Biochemist: A phenylalanine sits amid the helical site on our target, a bacterial TerB family tellurite resistance protein. The binder is a nanobody, numbered sequentially along its chain.

Target: MPPLSELGKFKRLAELFVLAMKVNLTITHEQHQMAIYCLTEYGLSEHQAESFLNSGFEKLERGLIRNPELVMQAVADAFRPRDHGYILSQIQAILETQPITEEVQKFFDRCCEYLYHEM

Starting nanobody: QVQLQESGGGLVQAGGSLRLSCTYSGQTLIPIAMGWFRQAPGKERETVATIKRFTGSPQYADAVKGRFTISRDNAKDTVYLEMNSLKPEDTAVYYCASARVLPDGELYYNWGQGTQVTVSS

Backbone model:
Amino acid sequence: MPPLSELGKFKRLAELFVLAMKVNLTITHEQHQMAIYCLTEYGLSEHQAESFLNSGFEKLERGLIRNPELVMQAVADAFRPRDHGYILSQIQAILETQPITEEVQKFFDRCCEYLYHEM
Amino acid sequence: QVQLQESGGGLVQAGGSLRLSCTYSGQTLIPIAMGWFRQAPGKERETVATIKRFTGSPQYADAVKGRFTISRDNAKDTVYLEMNSLKPEDTAVYYCASARVLPDGELYYNWGQGTQVTVSS
Repeated sequence: MPPLSELGKFKRLAELFVLAMKVNLTITHEQHQMAIYCLTEYGLSEHQAESFLNSGFEKLERGLIRNPELVMQAVADAFRPRDHGYILSQIQAILETQPITEEVQKFFDRCCEYLYHEM
Repeated sequence: QVQLQESGGGLVQAGGSLRLSCTYSGQTLIPIAMGWFRQAPGKERETVATIKRFTGSPQYADAVKGRFTISRDNAKDTVYLEMNSLKPEDTAVYYCASARVLPDGELYYNWGQGTQVTVSS
């Protein structure tokens, strides 16, 4: 169970995972379960992971996430550089539960611009 | 899932040139890194050159610096190795490989079948 002072960064990460799931505009059960699993790897309960993902979906549906790259930057700032490769691997796992369209590739490339390091 | 196909190998005299090509296909994200590796008989596989999509210059083994050039053409899903000033010690099977982002960094684990390069003296 992560400390309460760190829950804000996992909310931002959940927003990024929501964006990854919605690239092709539809979400499968497999994608949703993968995103939950990825969040629980940080010590969140499944209930907390679902709650953070639901909040991210509501923000996206209400048009409150206007620039996905701001979410990518926020995640990059909130997590240490040594954690960025792990986050990219989680994003890759979520994206690969769906067809690899040009838009899926572009999304991953944007994430790499913020999170890929040679460490 | 990802298929890598090398081509361009062959027999060439010392001082000659070859261009190797590696085309990747399959339902996958474009590899974050691609590389050429080689294995001479009785020796372990060694890195020749690597290239990353987003950062840094290509990397080369000391033995090939200034003679070999790696490049990629993402529009054609192809990575090239331009080999100049070939020497007999460059004789090996050359493998193309691609990497994925992994929790502990990149690993090259999608490999082609290899193409023979033989440099005669």

Structural biologist: That is the target's F108. All structures and binding effects here are computed estimates that would need experimental confirmation. Each trial makes substitutions in the template, our best nanobody so far.

Biochemist: Is V101I/P103Y, in CDR3, likely to make the binder stickier?

Structural biologist: No, likely unchanged. Position 101 trades the target's G85 for S89 and gains a backbone hydrogen bond to Q92, while 103 loses S89. The template stays.

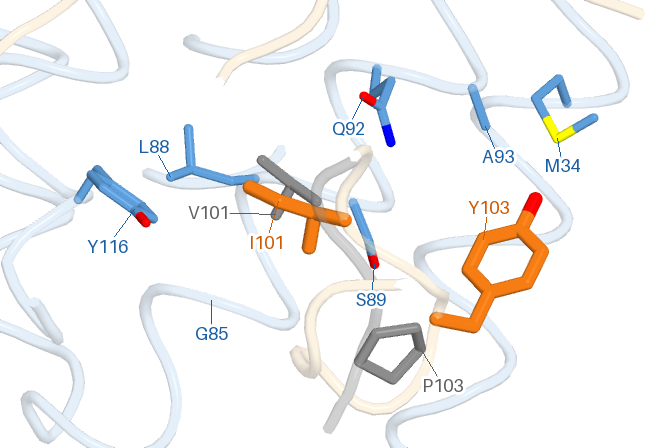
V101I/P103Y near the target's L88, S89 and Q92, with old side chains gray, new ones orange and target residues blue. Here and below, any dashes link polar atoms that lie close in one sampled model; only those that persist from model to model count as bonds in the text.

Biochemist: Is L29F/I30F, in CDR1, harmful or helpful?

Structural biologist: Very harmful, apparently, with no reliable pose predicted. The template's L29 nestles against the target's Q92, E96, I100, Q105 and F108, and I30 touches Q105. Two rings may crowd this patch, but neither can be blamed individually.

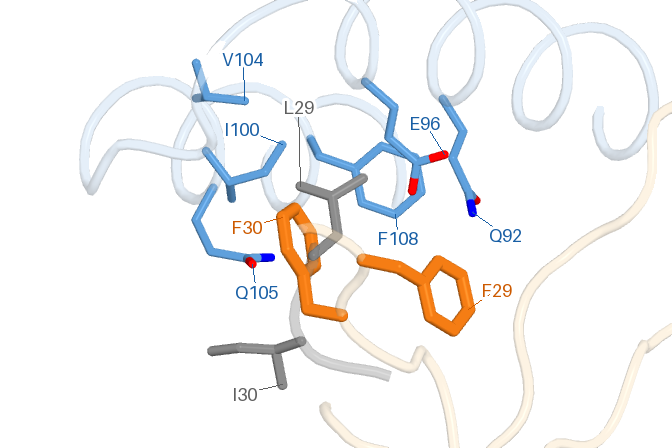
L29F/I30F overlaid on the template's pose, near the target's I100, Q105 and F108.

Biochemist: Would the binder bind better or worse after T28L?

Structural biologist: Far worse, the prediction says, with no convincing placement. This CDR1 threonine only grazes the target's E96, I100 and Q105, so its contacts don't explain the drop.

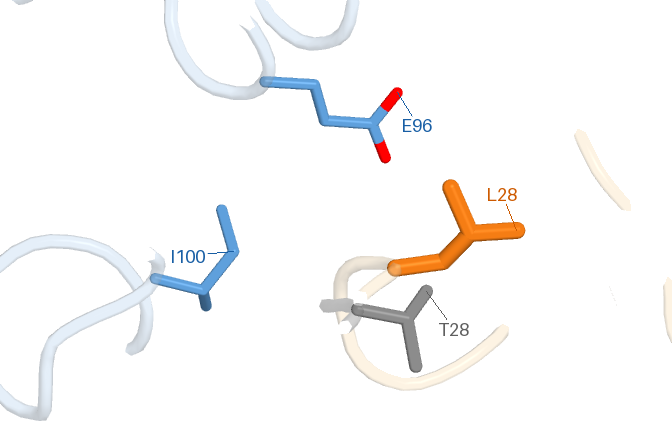
T28L beside the target's E96 and I100.

Biochemist: Is K52L/T55N/V101L/P103S likely to make it stickier?

Structural biologist: Yes, likely stickier, and this becomes the template. CDR2 gives up a salt bridge and a hydrogen bond to the target's E118, but L52 lies against Y116 and E118, and the binder's F54 reaches E113. In CDR3, L101 meets the target's L88 and S89, with a backbone hydrogen bond to Q92. Better nonpolar packing may outweigh the polar losses, though the credit belongs to the set.

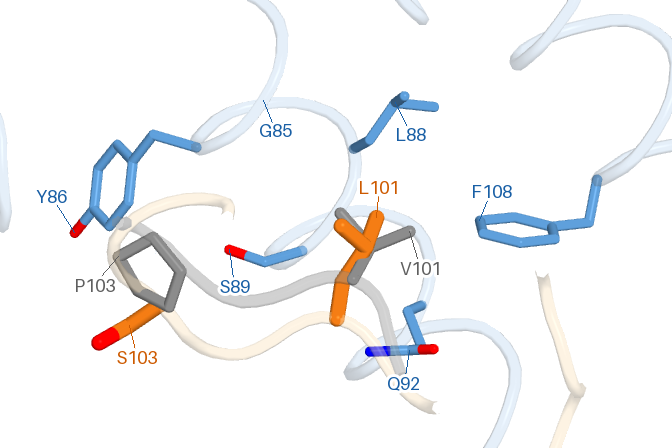
V101L/P103S among the target's Y86, L88, S89 and Q92.

Biochemist: Does R100S harm or help?

Structural biologist: It is predicted to harm. This CDR3 arginine rests on the target's Q92 and forms a salt bridge with E96. Serine, short and uncharged, keeps neither contact.

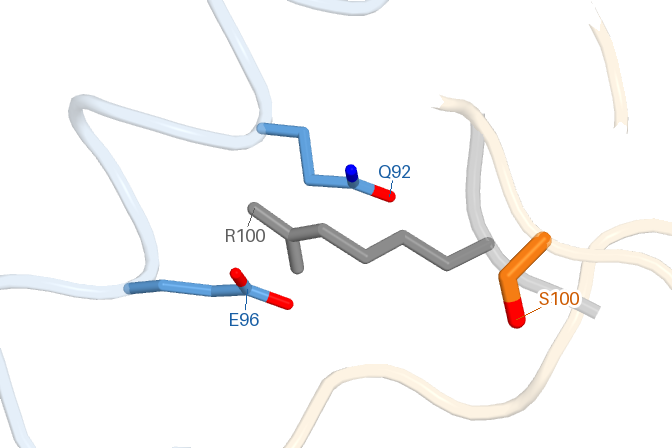
R100S near the target's Q92 and E96.

Biochemist: Better or worse binding with I30F alone?

Structural biologist: Better, by prediction, so we keep it. In this template, I30 lies against the target's L95, E96, I100 and F108, with a backbone hydrogen bond to E96. F30 bonds to Q105 instead, and the binder's R100 loses Q92. A ring could suit this hydrophobic patch, but the contacts don't establish why it wins.

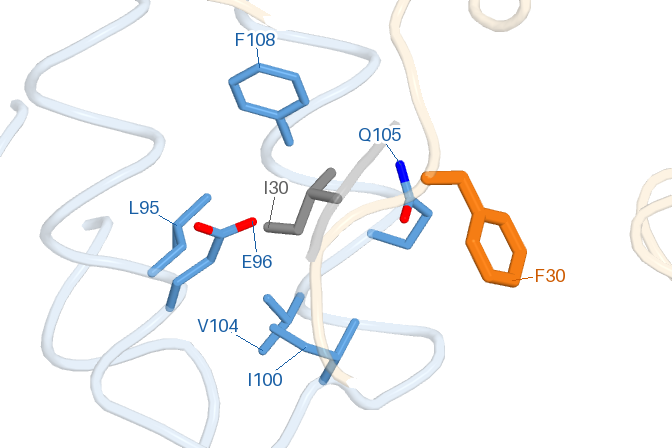
I30F near the target's L95, I100, Q105 and F108.

Biochemist: Should I32M/R100P/S103N/L107S make it stickier?

Structural biologist: No, likely far less sticky, with no dependable pose. The set disturbs I32's packing on the target's F108, C112 and Y116, and removes R100's charge opposite E96. S103's backbone bond to S89 is also at stake, while L107 hardly touches the target. No single cause stands out.

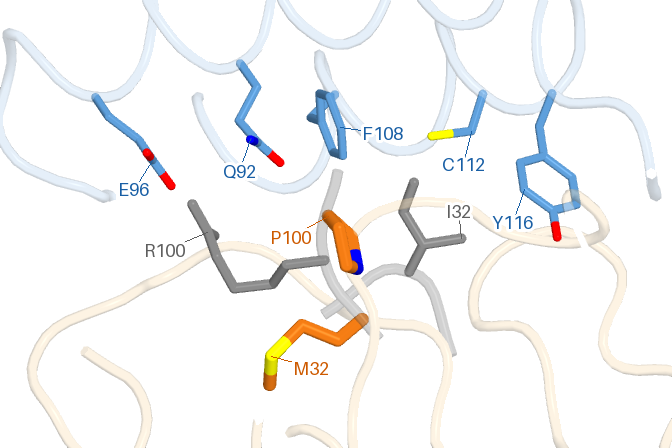
I32M/R100P overlaid on the template's pose, near the target's E96, F108 and Y116.

Biochemist: Is L29S harmful or helpful?

Structural biologist: Very harmful, apparently, as the model finds no trustworthy pose. Here L29 fills the patch formed by the target's Q92, L95, E96, I100, V104, Q105 and F108. Serine presumably leaves that surface uncovered.

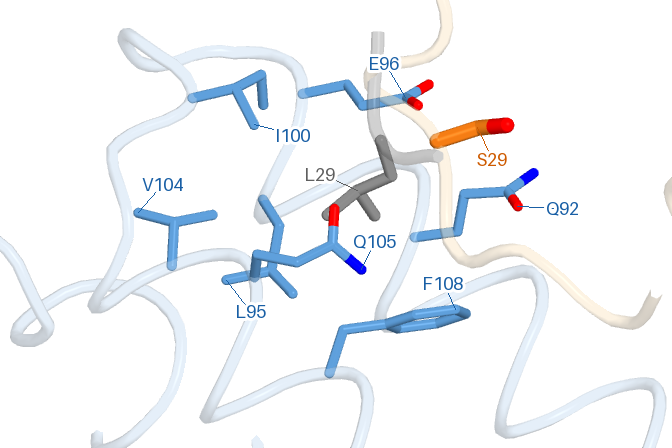
L29S overlaid on the template's pose, near the target's L95, I100, V104 and F108.

Biochemist: Would it bind better or worse after R53K/F54W/L101P/S103D?

Structural biologist: Far worse, in prediction, without a credible placement. In the template, R53 pairs with the target's D109, F54 covers C112, E113 and Y116, and L101 and S103 make backbone bonds to Q92 and S89. Proline lacks a backbone NH and tryptophan needs more room, but this trial cannot separate the causes.

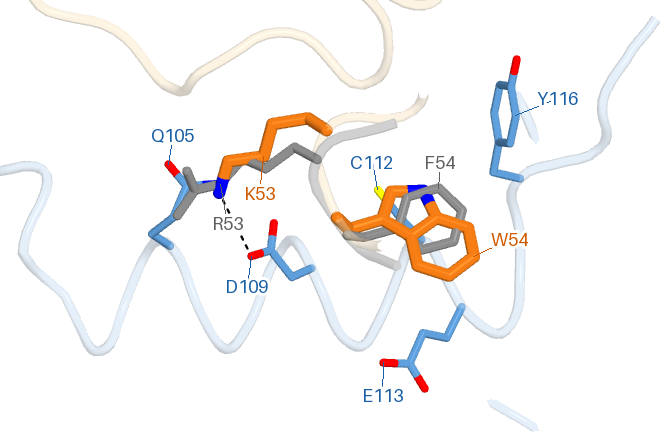
R53K/F54W beside the target's D109, C112, E113 and Y116.

Biochemist: Is P31I/A33I, in CDR1, likely to add stickiness?

Structural biologist: Yes, likely stickier, and both are carried forward. Position 31 makes no lasting contact before or after, while I33 newly reaches the target's Y116. The loop also rearranges: F30 gains the target's Q92, L95 and E96, as L29 releases Q92 and L95, and T28 releases E96. Removing proline may permit that shift, though neither substitution is isolated.

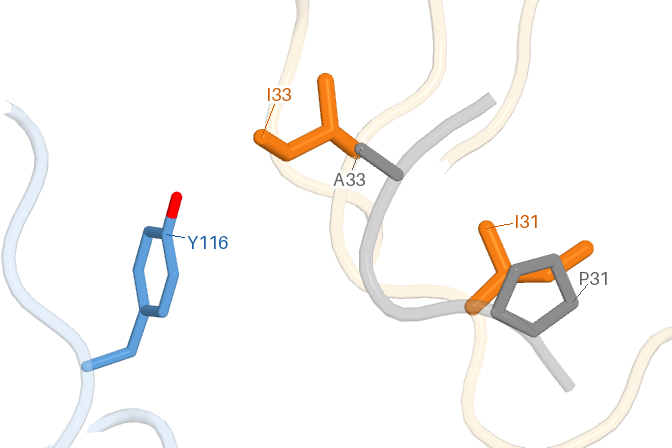
P31I/A33I with the target's Y116.

Biochemist: Does I32L harm or help?

Structural biologist: It is expected to harm. Leucine retains the target's F108 and Y116 but loses C112. The two side chains are the same size, so isoleucine's branching probably fits better.

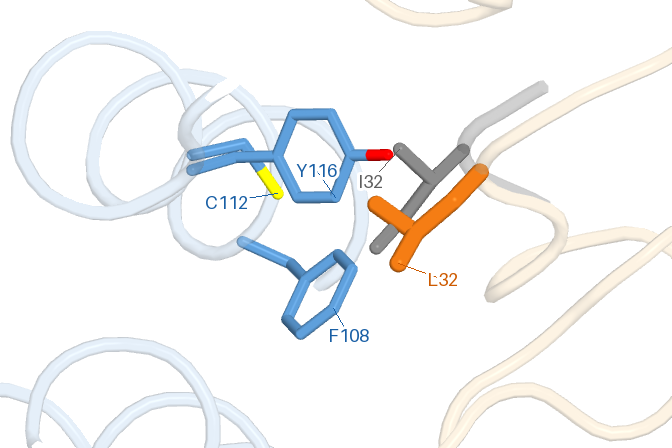
I32L beside the target's F108, C112 and Y116.

Biochemist: Better or worse with L29S on the present template?

Structural biologist: Better, the model says, and it joins the template. L29 now meets only the target's I100 and Q105, which serine merely brushes, and the binder's R53 loses Q105. With F30 occupying the patch, the once essential leucine seems dispensable. That would explain tolerance, but the contacts don't account for a gain.

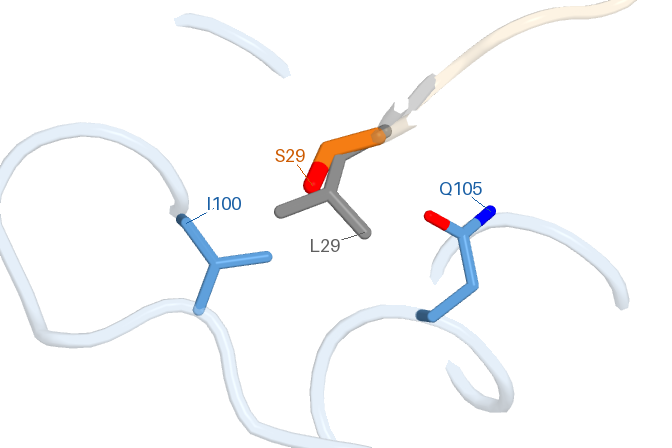
L29S near the target's I100 and Q105.

Biochemist: Is L101S likely to make it stickier?

Structural biologist: No, likely much less sticky, and the pose changes. L101 sits against the target's L88 and S89 and bonds to Q92 through its backbone, whereas serine ends up by G85 and Y86. Nonpolar bulk here probably anchors CDR3.

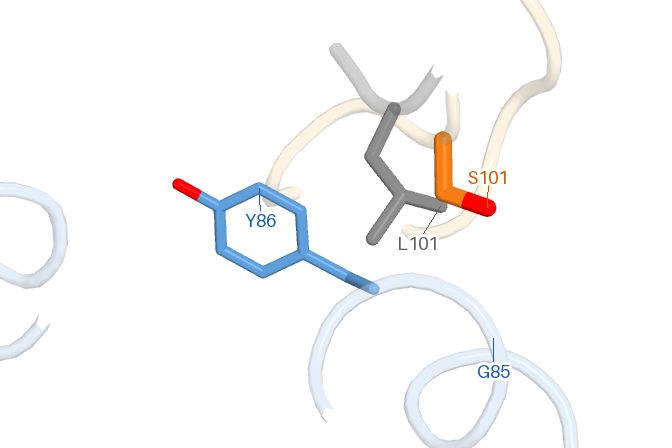
L101S with the template overlaid on the variant's pose, near the target's G85 and Y86.

Biochemist: Is F30N harmful or helpful?

Structural biologist: Very harmful, by prediction. F30 spans the target's Q92, L95, E96, I100, V104 and F108, with a backbone bond to Q105. The smaller, polar asparagine only skims Q92. The binder's I32, Q59 and R100 also lose C112, E118 and E96 respectively, suggesting that the ring steadies the wider interface.

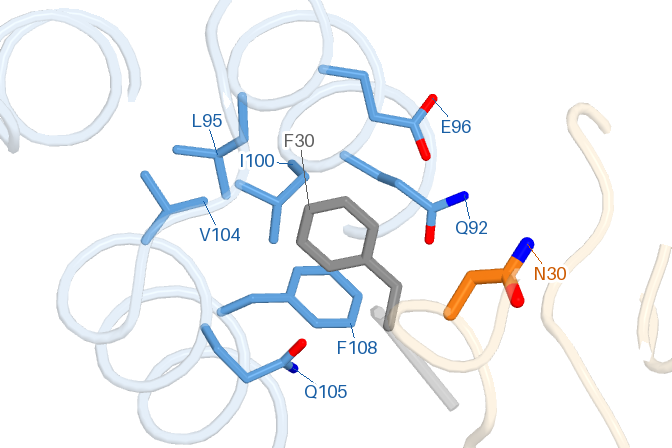
F30N near the target's Q92, L95, I100, V104 and F108.

Biochemist: Would it bind better or worse after L102S?

Structural biologist: Neither, it is predicted to be similar, so the template stays. Either side chain at this CDR3 position scarcely meets the target's S89, leaving little to gain or lose.

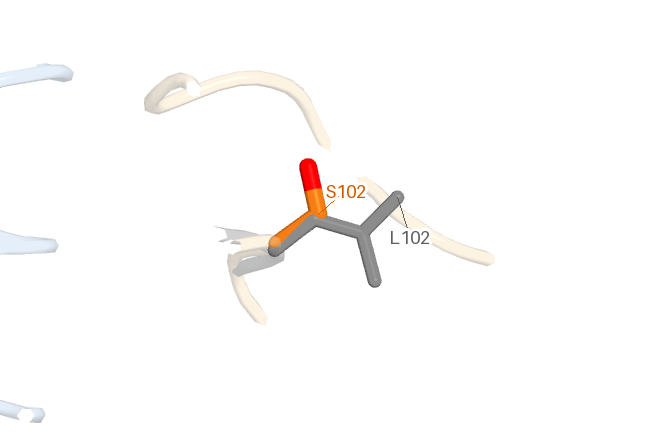
L102S, with no target residue close enough to draw.

Biochemist: Is F30E/R53E/F54M/G105D likely to make it stickier?

Structural biologist: No, likely far less sticky, with no reliable pose. E30 would bring charge into the hydrophobic patch, E53 would face the target's acidic D109, and M54 removes the ring lying on C112 and Y116. The binder's G105 has only glancing contacts. Several causes are plausible, and none is isolated.

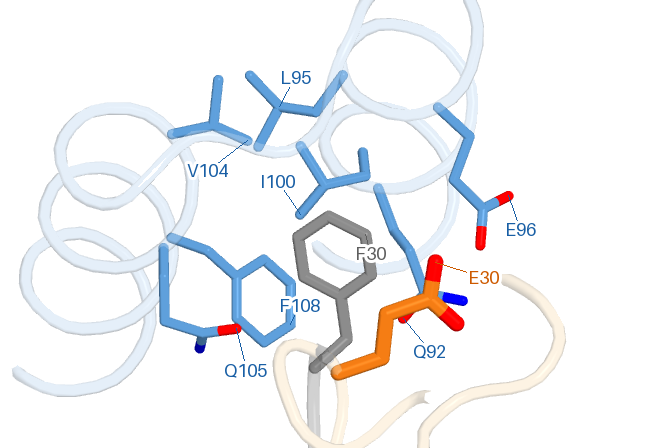
F30E overlaid on the template's pose, near the target's L95, E96, I100 and F108.

Biochemist: Which design comes out best overall?

Structural biologist: The one carrying L29S/I30F/P31I/A33I/K52L/T55N/V101L/P103S. It is predicted to bind far better than the start, with a confidently modelled interface.

Final nanobody: QVQLQESGGGLVQAGGSLRLSCTYSGQTSFIIIMGWFRQAPGKERETVATILRFNGSPQYADAVKGRFTISRDNAKDTVYLEMNSLKPEDTAVYYCASARLLSDGELYYNWGQGTQVTVSS

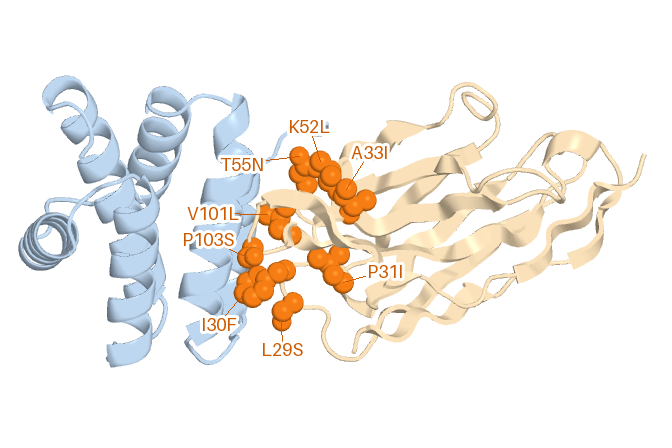
The final complex, target pale blue and binder pale orange, with side chains that differ from the start as orange spheres.

Biochemist: So what does this target want from a binder?

Structural biologist: The predictions favor a large hydrophobic side chain on the patch around the target's L95, I100, V104 and F108, supplied here by F30. They favor isoleucine at binder position 32, against F108, C112 and Y116, and leucine at 101, against L88 and S89. The binder's L52 and F54 add nonpolar cover around Y116, although their individual worth is untested.

Around that core, the favored design pairs R100 with the target's E96 and R53 with D109, with only R100 tested alone. Its Q59 hydrogen-bonds to E118, and the backbones of positions 30, 101 and 103 bond to Q105, Q92 and S89.

The predictions argue against small polar side chains at 30 or 101, losing the arginine at 100, and leucine at 28 or 32. Position 102 tolerates serine, but 29 accepts it only once F30 has taken over the hydrophobic patch.